Scientist: The target is a glyoxalase superfamily enzyme from Arachidicoccus, possibly a 3-demethylubiquinone-9 3-methyltransferase, and this may be just one domain: MQHSAICLWFDGNAEQAISYYSEVIKNVKIISTFYTKTAPPRQGSEVPLTINFEMAGISYMALNGGPAFSFSPAISIMLLCDTQQEIDQAWDHLSKNGKTMQCGWLTDQFGIAWQIVPAKFNEWILSAEPGKSDRVMQAMMQMVKLDAKTLEQA

Our starting minibinder has 88 residues: SKADSERKRRILSSLESILRKVLDKAEKSPDSEDPKLQAFMSAIRLLLKQIKRMKKDIENVSDEEILQIVFAGFNVIFLILEEFGISQ

Here is the predicted structure of the unmutated complex.
């Protein structure tokens, strides 16, 4: 069996980013932290080189690689939310000091692209009700933050 | 089943309609010669071709494949909207 993780290149602010995400996303867990040239830091006075973490069921390595790279929307994290409260909290938090886009997309202050989507979206798209899928697609195209009730009732 | 196939065809036709409208607007855009917009238009044309193939073989199309093409379509549509302001 193979295992994978997504490596995210940060400009020295990986710890801040993970802490920021954990304020709104459940199941964020630091797995391990690696520092260069050092005995373990006592109070976090050193910036880690890498942090292995899990977030919402996916494994990541955050690399404090410096300013050479920036994120693009060619990669995005799709966050599936069970409730409108989860959508609202994630949307408001992650888009602060970032950029809101359309159809549930945003770019956060660290440059990572997110899609904040109702977990039941697949069920509405696959509905046997004639016209339902079309109405859901049309409604979503008119939204910035997704409204689960509006999509369900479309 | 016949009802199941008809459901899948309706979903694919709805996505096809949206993609064709976006493609038409992109082709008429002042930015239509921009290489990035050209690349997005090519991606839409590939999706439309795939939808046509799926409709011809609908009995062998799974719900997962339906969801995959829907998400692929919306990601292309979103990036066109974000980069060029083009919508249906």

Where does it sit?

Colleague: Its first and third helices cover a largely hydrophobic site, including I125, L126, M137 and M141 on the target's helices and M101 and W105 on its strands. All structures and outcomes here are computed predictions, not measurements.

Scientist: Binder I18 touches target M137 and M141, I66 touches L126, F71 meets M78 and F121, and Q88 meets M141. What do I18L, I66E, F71W and Q88V do?

Colleague: The design ranks far below the start, with no reliable placement. Charge beside target L126 or extra ring bulk could be responsible.

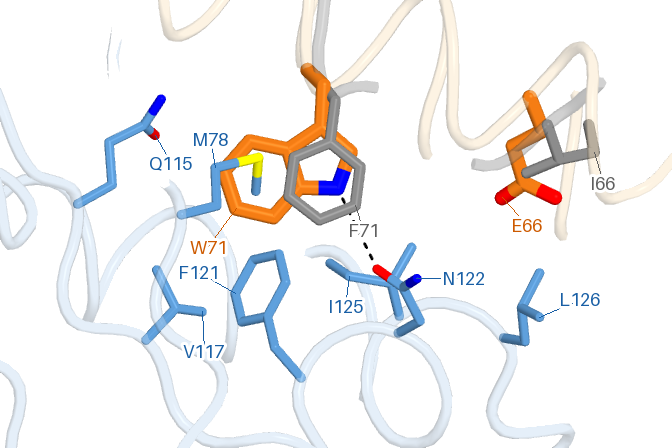
F71W and I66E near target M78, F121 and L126, with old side chains gray, new ones orange and target residues blue. In every panel, a dashed line is a polar contact in that particular model; the text follows the consensus of the predictions, so the two can differ.

Scientist: In the binder's first helix, R7 hydrogen-bonds to the backbone of target L126 and touches S127 and A128. What about R7E?

Colleague: It is far inferior by the score, and the binder's position becomes uncertain. Glutamate cannot donate that hydrogen bond, which probably matters.

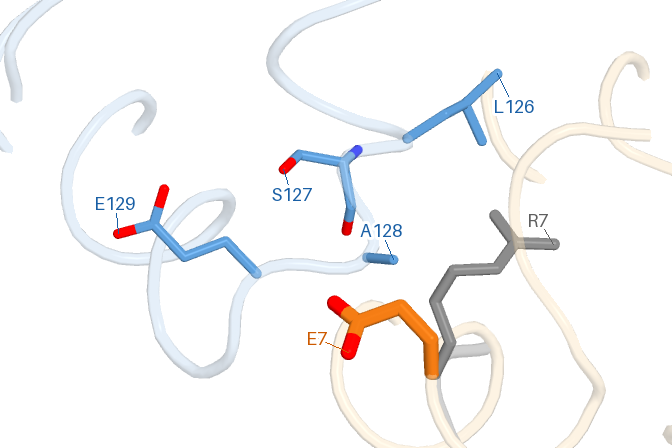
R7E beside target L126, S127 and A128.

Scientist: Binder L15, I18 and F74 all touch target M137, while F71 rests against F121. How do L15R, I18M, F71E and F74Y fare?

Colleague: The modelled interaction gets much weaker, leaving no dependable contacts. The new charges may be costly to bury on this oily surface.

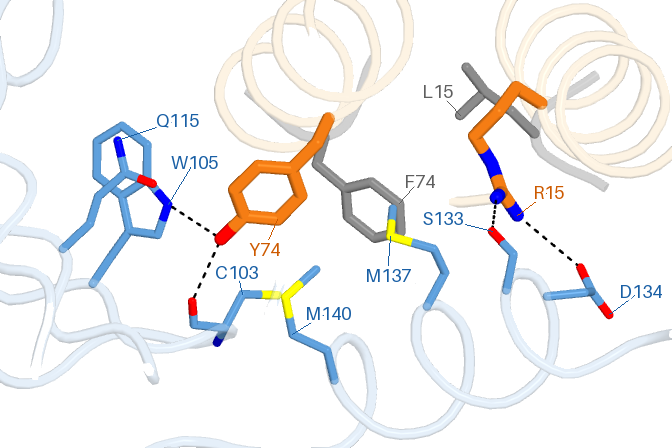
F74Y and L15R near target W105, M137 and M140.

Scientist: And I18K alone, where isoleucine lies against target M137 and M141?

Colleague: It is predicted to be tolerated, without a gain, so it isn't kept. Lysine retains both contacts, reaches target Q138 and forms a salt bridge with D134. Its hydrocarbon stem likely stands in for isoleucine.

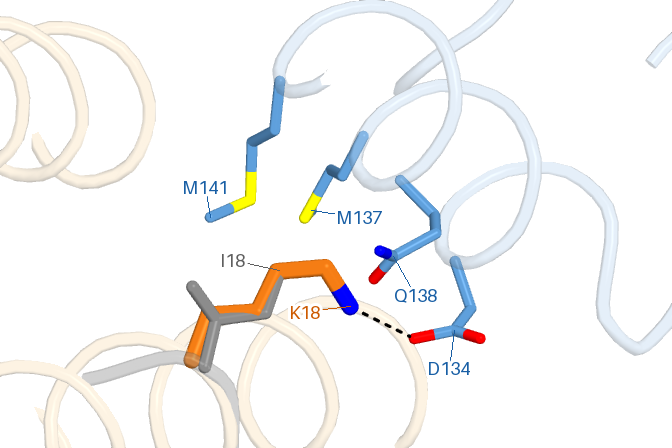
I18K among target D134, M137, Q138 and M141.

Scientist: In the binder's third helix, F71 touches target F121, F74 touches M137, M140 and M141, L79 meets P73, and L81 meets Q102. What about F71G, F74R, L79V and L81E?

Colleague: That design ranks far lower and yields no trustworthy complex. Removing two rings while adding charges plausibly spoils the hydrophobic packing.

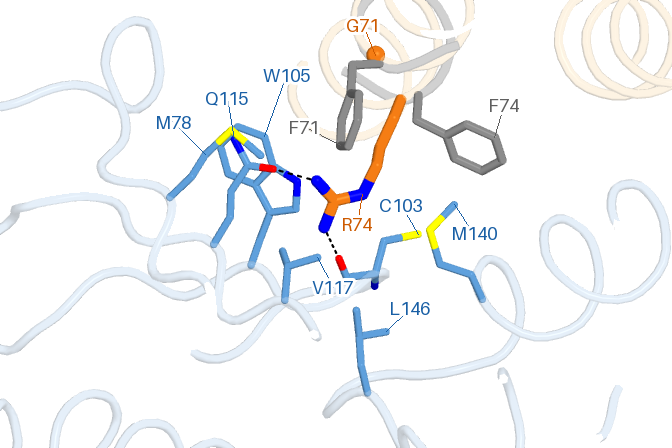
F74R and F71G near target M78, W105 and M140.

Scientist: Suppose R7E comes with L15I, N75V and Q88N. The original residues contact target L126, M137, W105 and M141, respectively.

Colleague: The set is predicted to be very damaging, with no clear docking arrangement. R7E could account for that alone, so we learn little about the others.

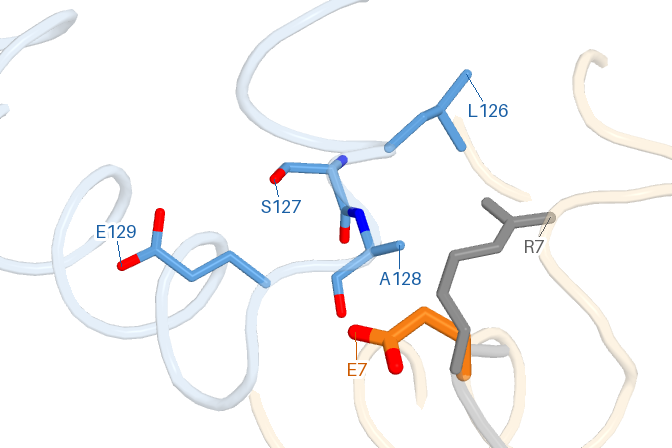
R7E near target L126 through E129.

Scientist: Binder I11 touches target I125 and L126, F71 touches F121, E82 forms a salt bridge with K99, and Q88 meets M141. How about I11H, F71I, E82M and Q88S?

Colleague: It is far inferior by the score and cannot be placed reliably. Polar histidine may suit that aliphatic patch poorly, though its effect isn't isolated.

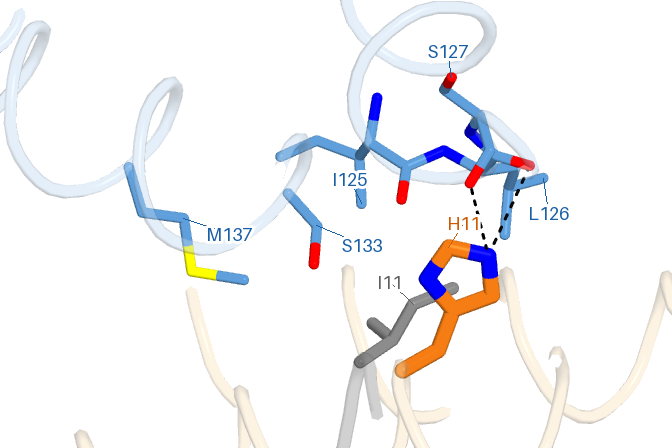
I11H beside target I125, L126 and M137.

Scientist: What does S14F do, given that serine sits against target D134 and M137?

Colleague: It ranks lower, and the new contacts are uncertain. A large ring may crowd this spot beside an acidic side chain.

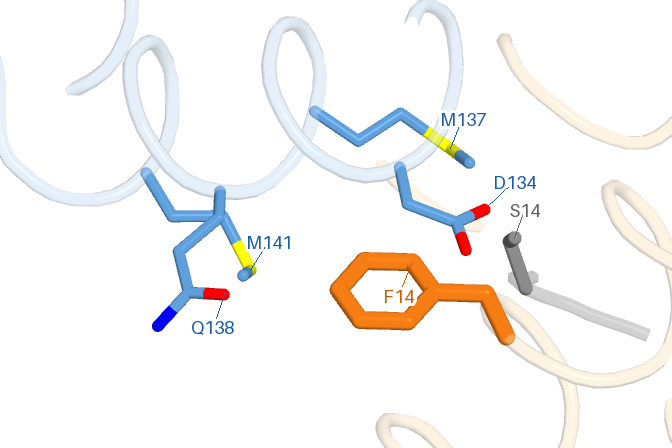
S14F beside target D134 and M137.

Scientist: Take R7K, S14R, F74Y and L79Y. The old side chains meet target L126, D134, M140 and P73, respectively.

Colleague: The modelled interaction gets far weaker, with no convincing structure to explain why. Lysine might miss arginine's backbone bond, or a tyrosine hydroxyl might be buried without a partner.

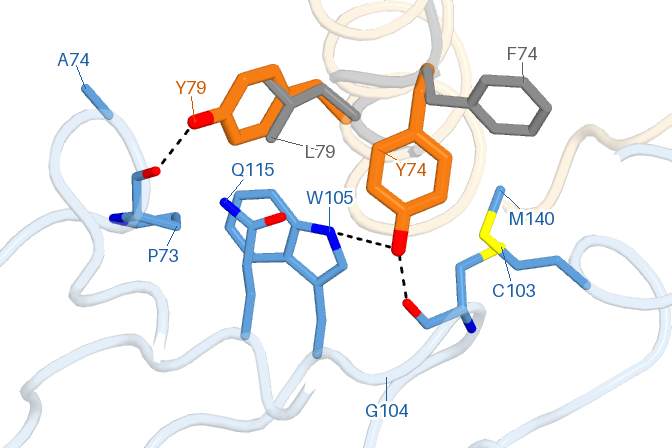
F74Y and L79Y near target P73, W105 and M140.

Scientist: Binder L67 and V70 share target I125, N75 touches W105, and I77 touches M141. What follows from L67A, V70S, N75P and I77L?

Colleague: The design ranks much lower, its placement unresolved. Smaller side chains may leave target I125 uncovered, and proline could distort the binder's helix.

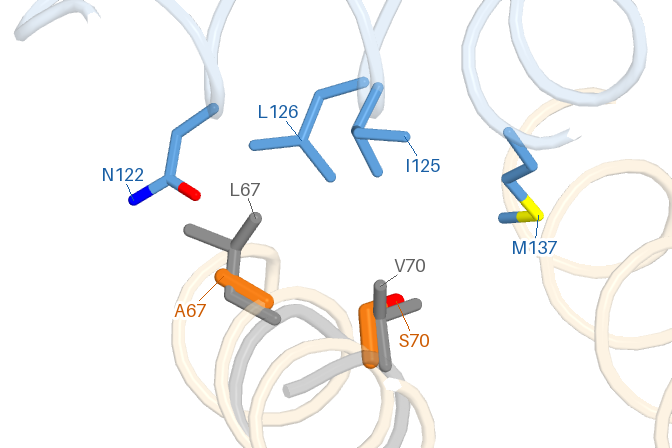
L67A and V70S near target N122, I125 and L126.

Scientist: And L15Y, D63N, F78Y and L81R? Binder L15 meets target M137, D63 meets L126, F78 covers M101 and W105, and L81 meets Q102.

Colleague: Together they are predicted to be very damaging, and no reliable complex emerges. Tyrosine crowding target M137 is one possible cause.

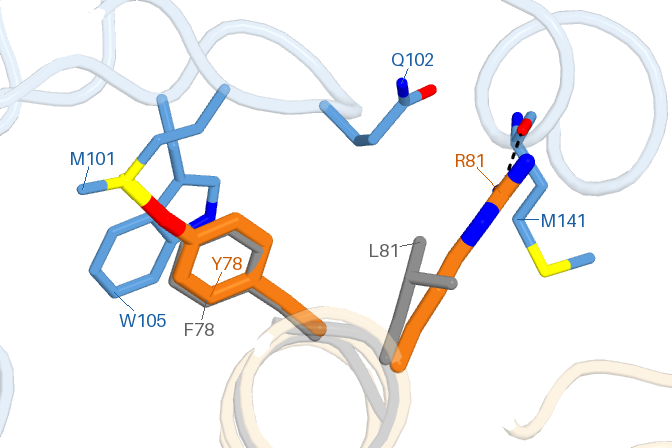
F78Y and L81R near target M101, Q102 and W105.

Scientist: What about F78W alone, changing that ring on target M101 and W105?

Colleague: It ranks about the same, so the start remains the best design so far. Tryptophan touches only W105, and binder E82 loses its salt bridge to target K99. A larger ring seems to offer no net benefit.

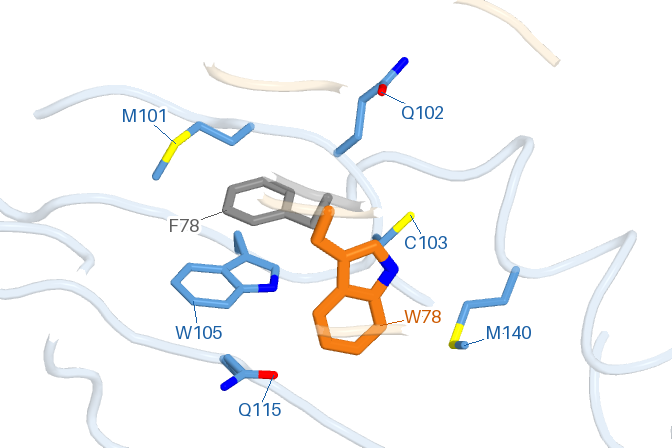
F78W near target M101, C103 and W105.

Scientist: And F78P, replacing the same ring on target M101 and W105?

Colleague: It ranks far higher and becomes the best design so far. Proline nestles against target C103 and W105. Binder F74 gains contact with C103 and a backbone hydrogen bond to W105. Binder V70 trades target M137 for F121, and binder R10 loses its bond to target A128. Proline often disrupts helices, but here its compact ring may let the helix settle closer.

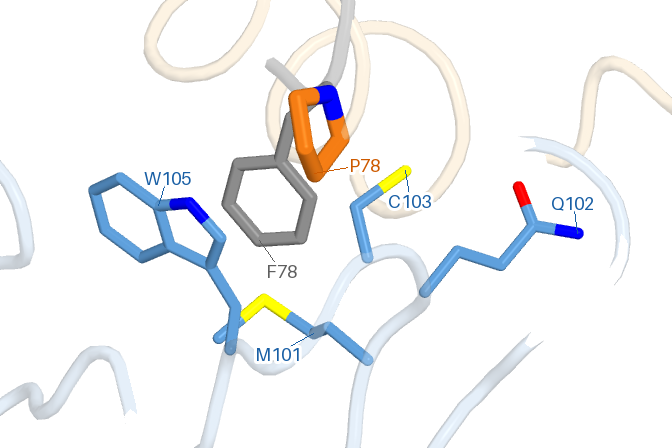
F78P beside target M101, C103 and W105.

Scientist: On that design, consider K28N, F71H, L79H and E82N. Binder K28 has no persistent contact, F71 touches target M78 and F121, L79 touches P73 and W105, and E82 pairs with K99 and touches M101.

Colleague: This is superior by the score, and all four edits carry forward. Binder H71 keeps target F121 and hydrogen-bonds to N122, while H79 adds M101 to the leucine's contacts. Binder N82 keeps M101 without the salt bridge, and N28 still has no steady partner. Histidine's mix of ring packing and polarity may help, but no edit can be singled out.

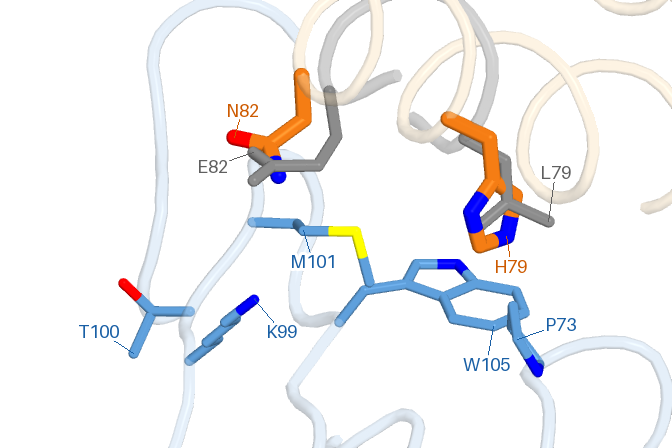
L79H and E82N near target P73, K99, M101 and W105.

Scientist: Binder S14 now hydrogen-bonds to target D134, V22 grazes M141, L81 touches Q102, and E83 has no lasting contact. What about S14A, V22F, L81M and E83D?

Colleague: The set is predicted to be advantageous, giving the best design so far. Binder A14 touches target D134 without the bond, F22 rests on M141, M81 keeps Q102, and D83 remains uninvolved. Binder R10 regains its bond to target A128 and Q88 bonds to Q138, though I77 leaves M141. Phenylalanine's longer reach to the methionine may contribute.

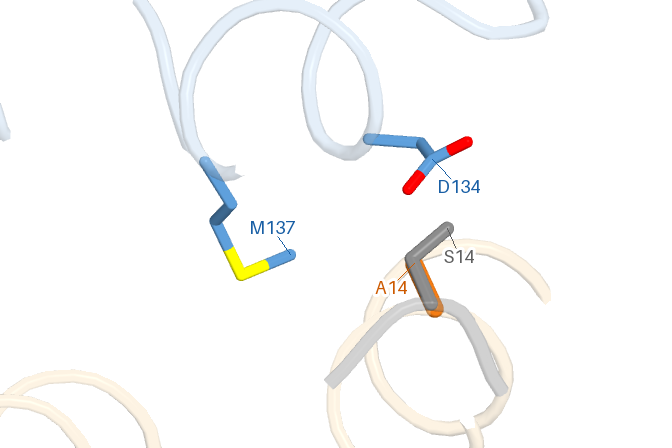
S14A beside target D134 and M137.

Scientist: From there, how do A14L, L15M, P78E and M81Q fare? Binder A14 touches target D134, L15 touches M137, P78 meets C103 and W105, and M81 meets Q102.

Colleague: The modelled interaction gets much weaker, even though binder E78 and Q81 hydrogen-bond to target W105 and Q102. Binder L14 adds target S133, but M15 only brushes M137, and R10 loses A128 and P130. The new bonds may not repay the lost contacts and the cost of burying a charge.

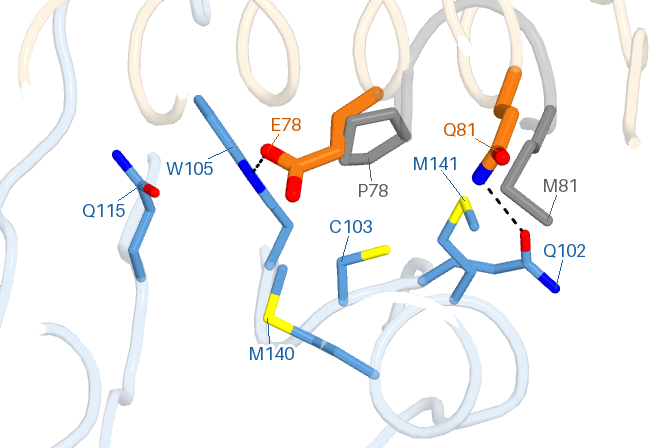
P78E and M81Q near target Q102, C103 and W105.

Scientist: Binder L67 touches target N122, I125 and L126. What does L67V do?

Colleague: It ranks about level with the best design so far and isn't adopted. The shorter valine loses I125 but keeps N122 and L126, which apparently suffices.

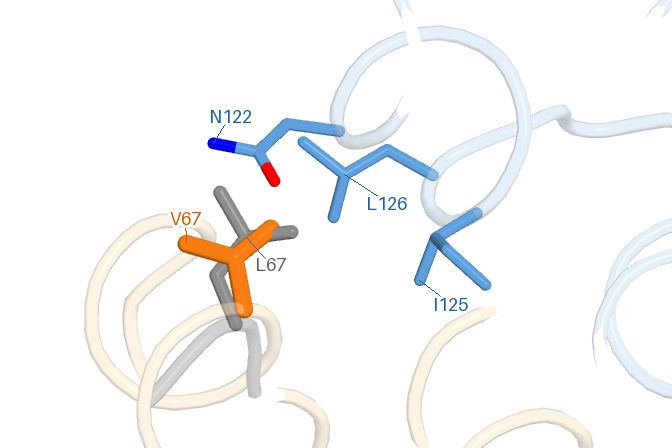
L67V beside target N122, I125 and L126.

Scientist: Which design is best overall?

Colleague: The one carrying S14A, V22F, K28N, F71H, F78P, L79H, L81M, E82N and E83D. It ranks far above the start, with a confidently predicted interface: SKADSERKRRILSALESILRKFLDKAENSPDSEDPKLQAFMSAIRLLLKQIKRMKKDIENVSDEEILQIVHAGFNVIPHIMNDFGISQ

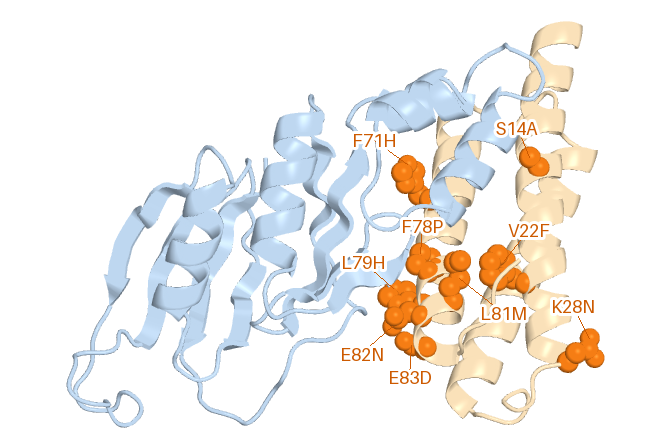
The final complex, with the target pale blue, the binder pale orange and side chains that differ from the start as orange spheres.

Scientist: So what does this target want from a binder?

Colleague: The predictions favor arginine at binder position 7, bonding to the target's backbone, and compact proline at 78, against target C103 and W105. Single edits support both. The best design also keeps hydrophobic I11, L15, V70 and F74 over the target's I125, L126 and methionine patch. Histidines at binder positions 71 and 79 and phenylalanine at 22 are favored only as parts of combinations. Lysine at 18 and valine at 67 appear tolerated.

The predictions disfavor glutamate at 7, a bulky ring at 14 and, less certainly, charges at 15, 71, 74 or 78. They favor preserving close hydrophobic packing, with hydrogen bonds added where they leave that fit intact.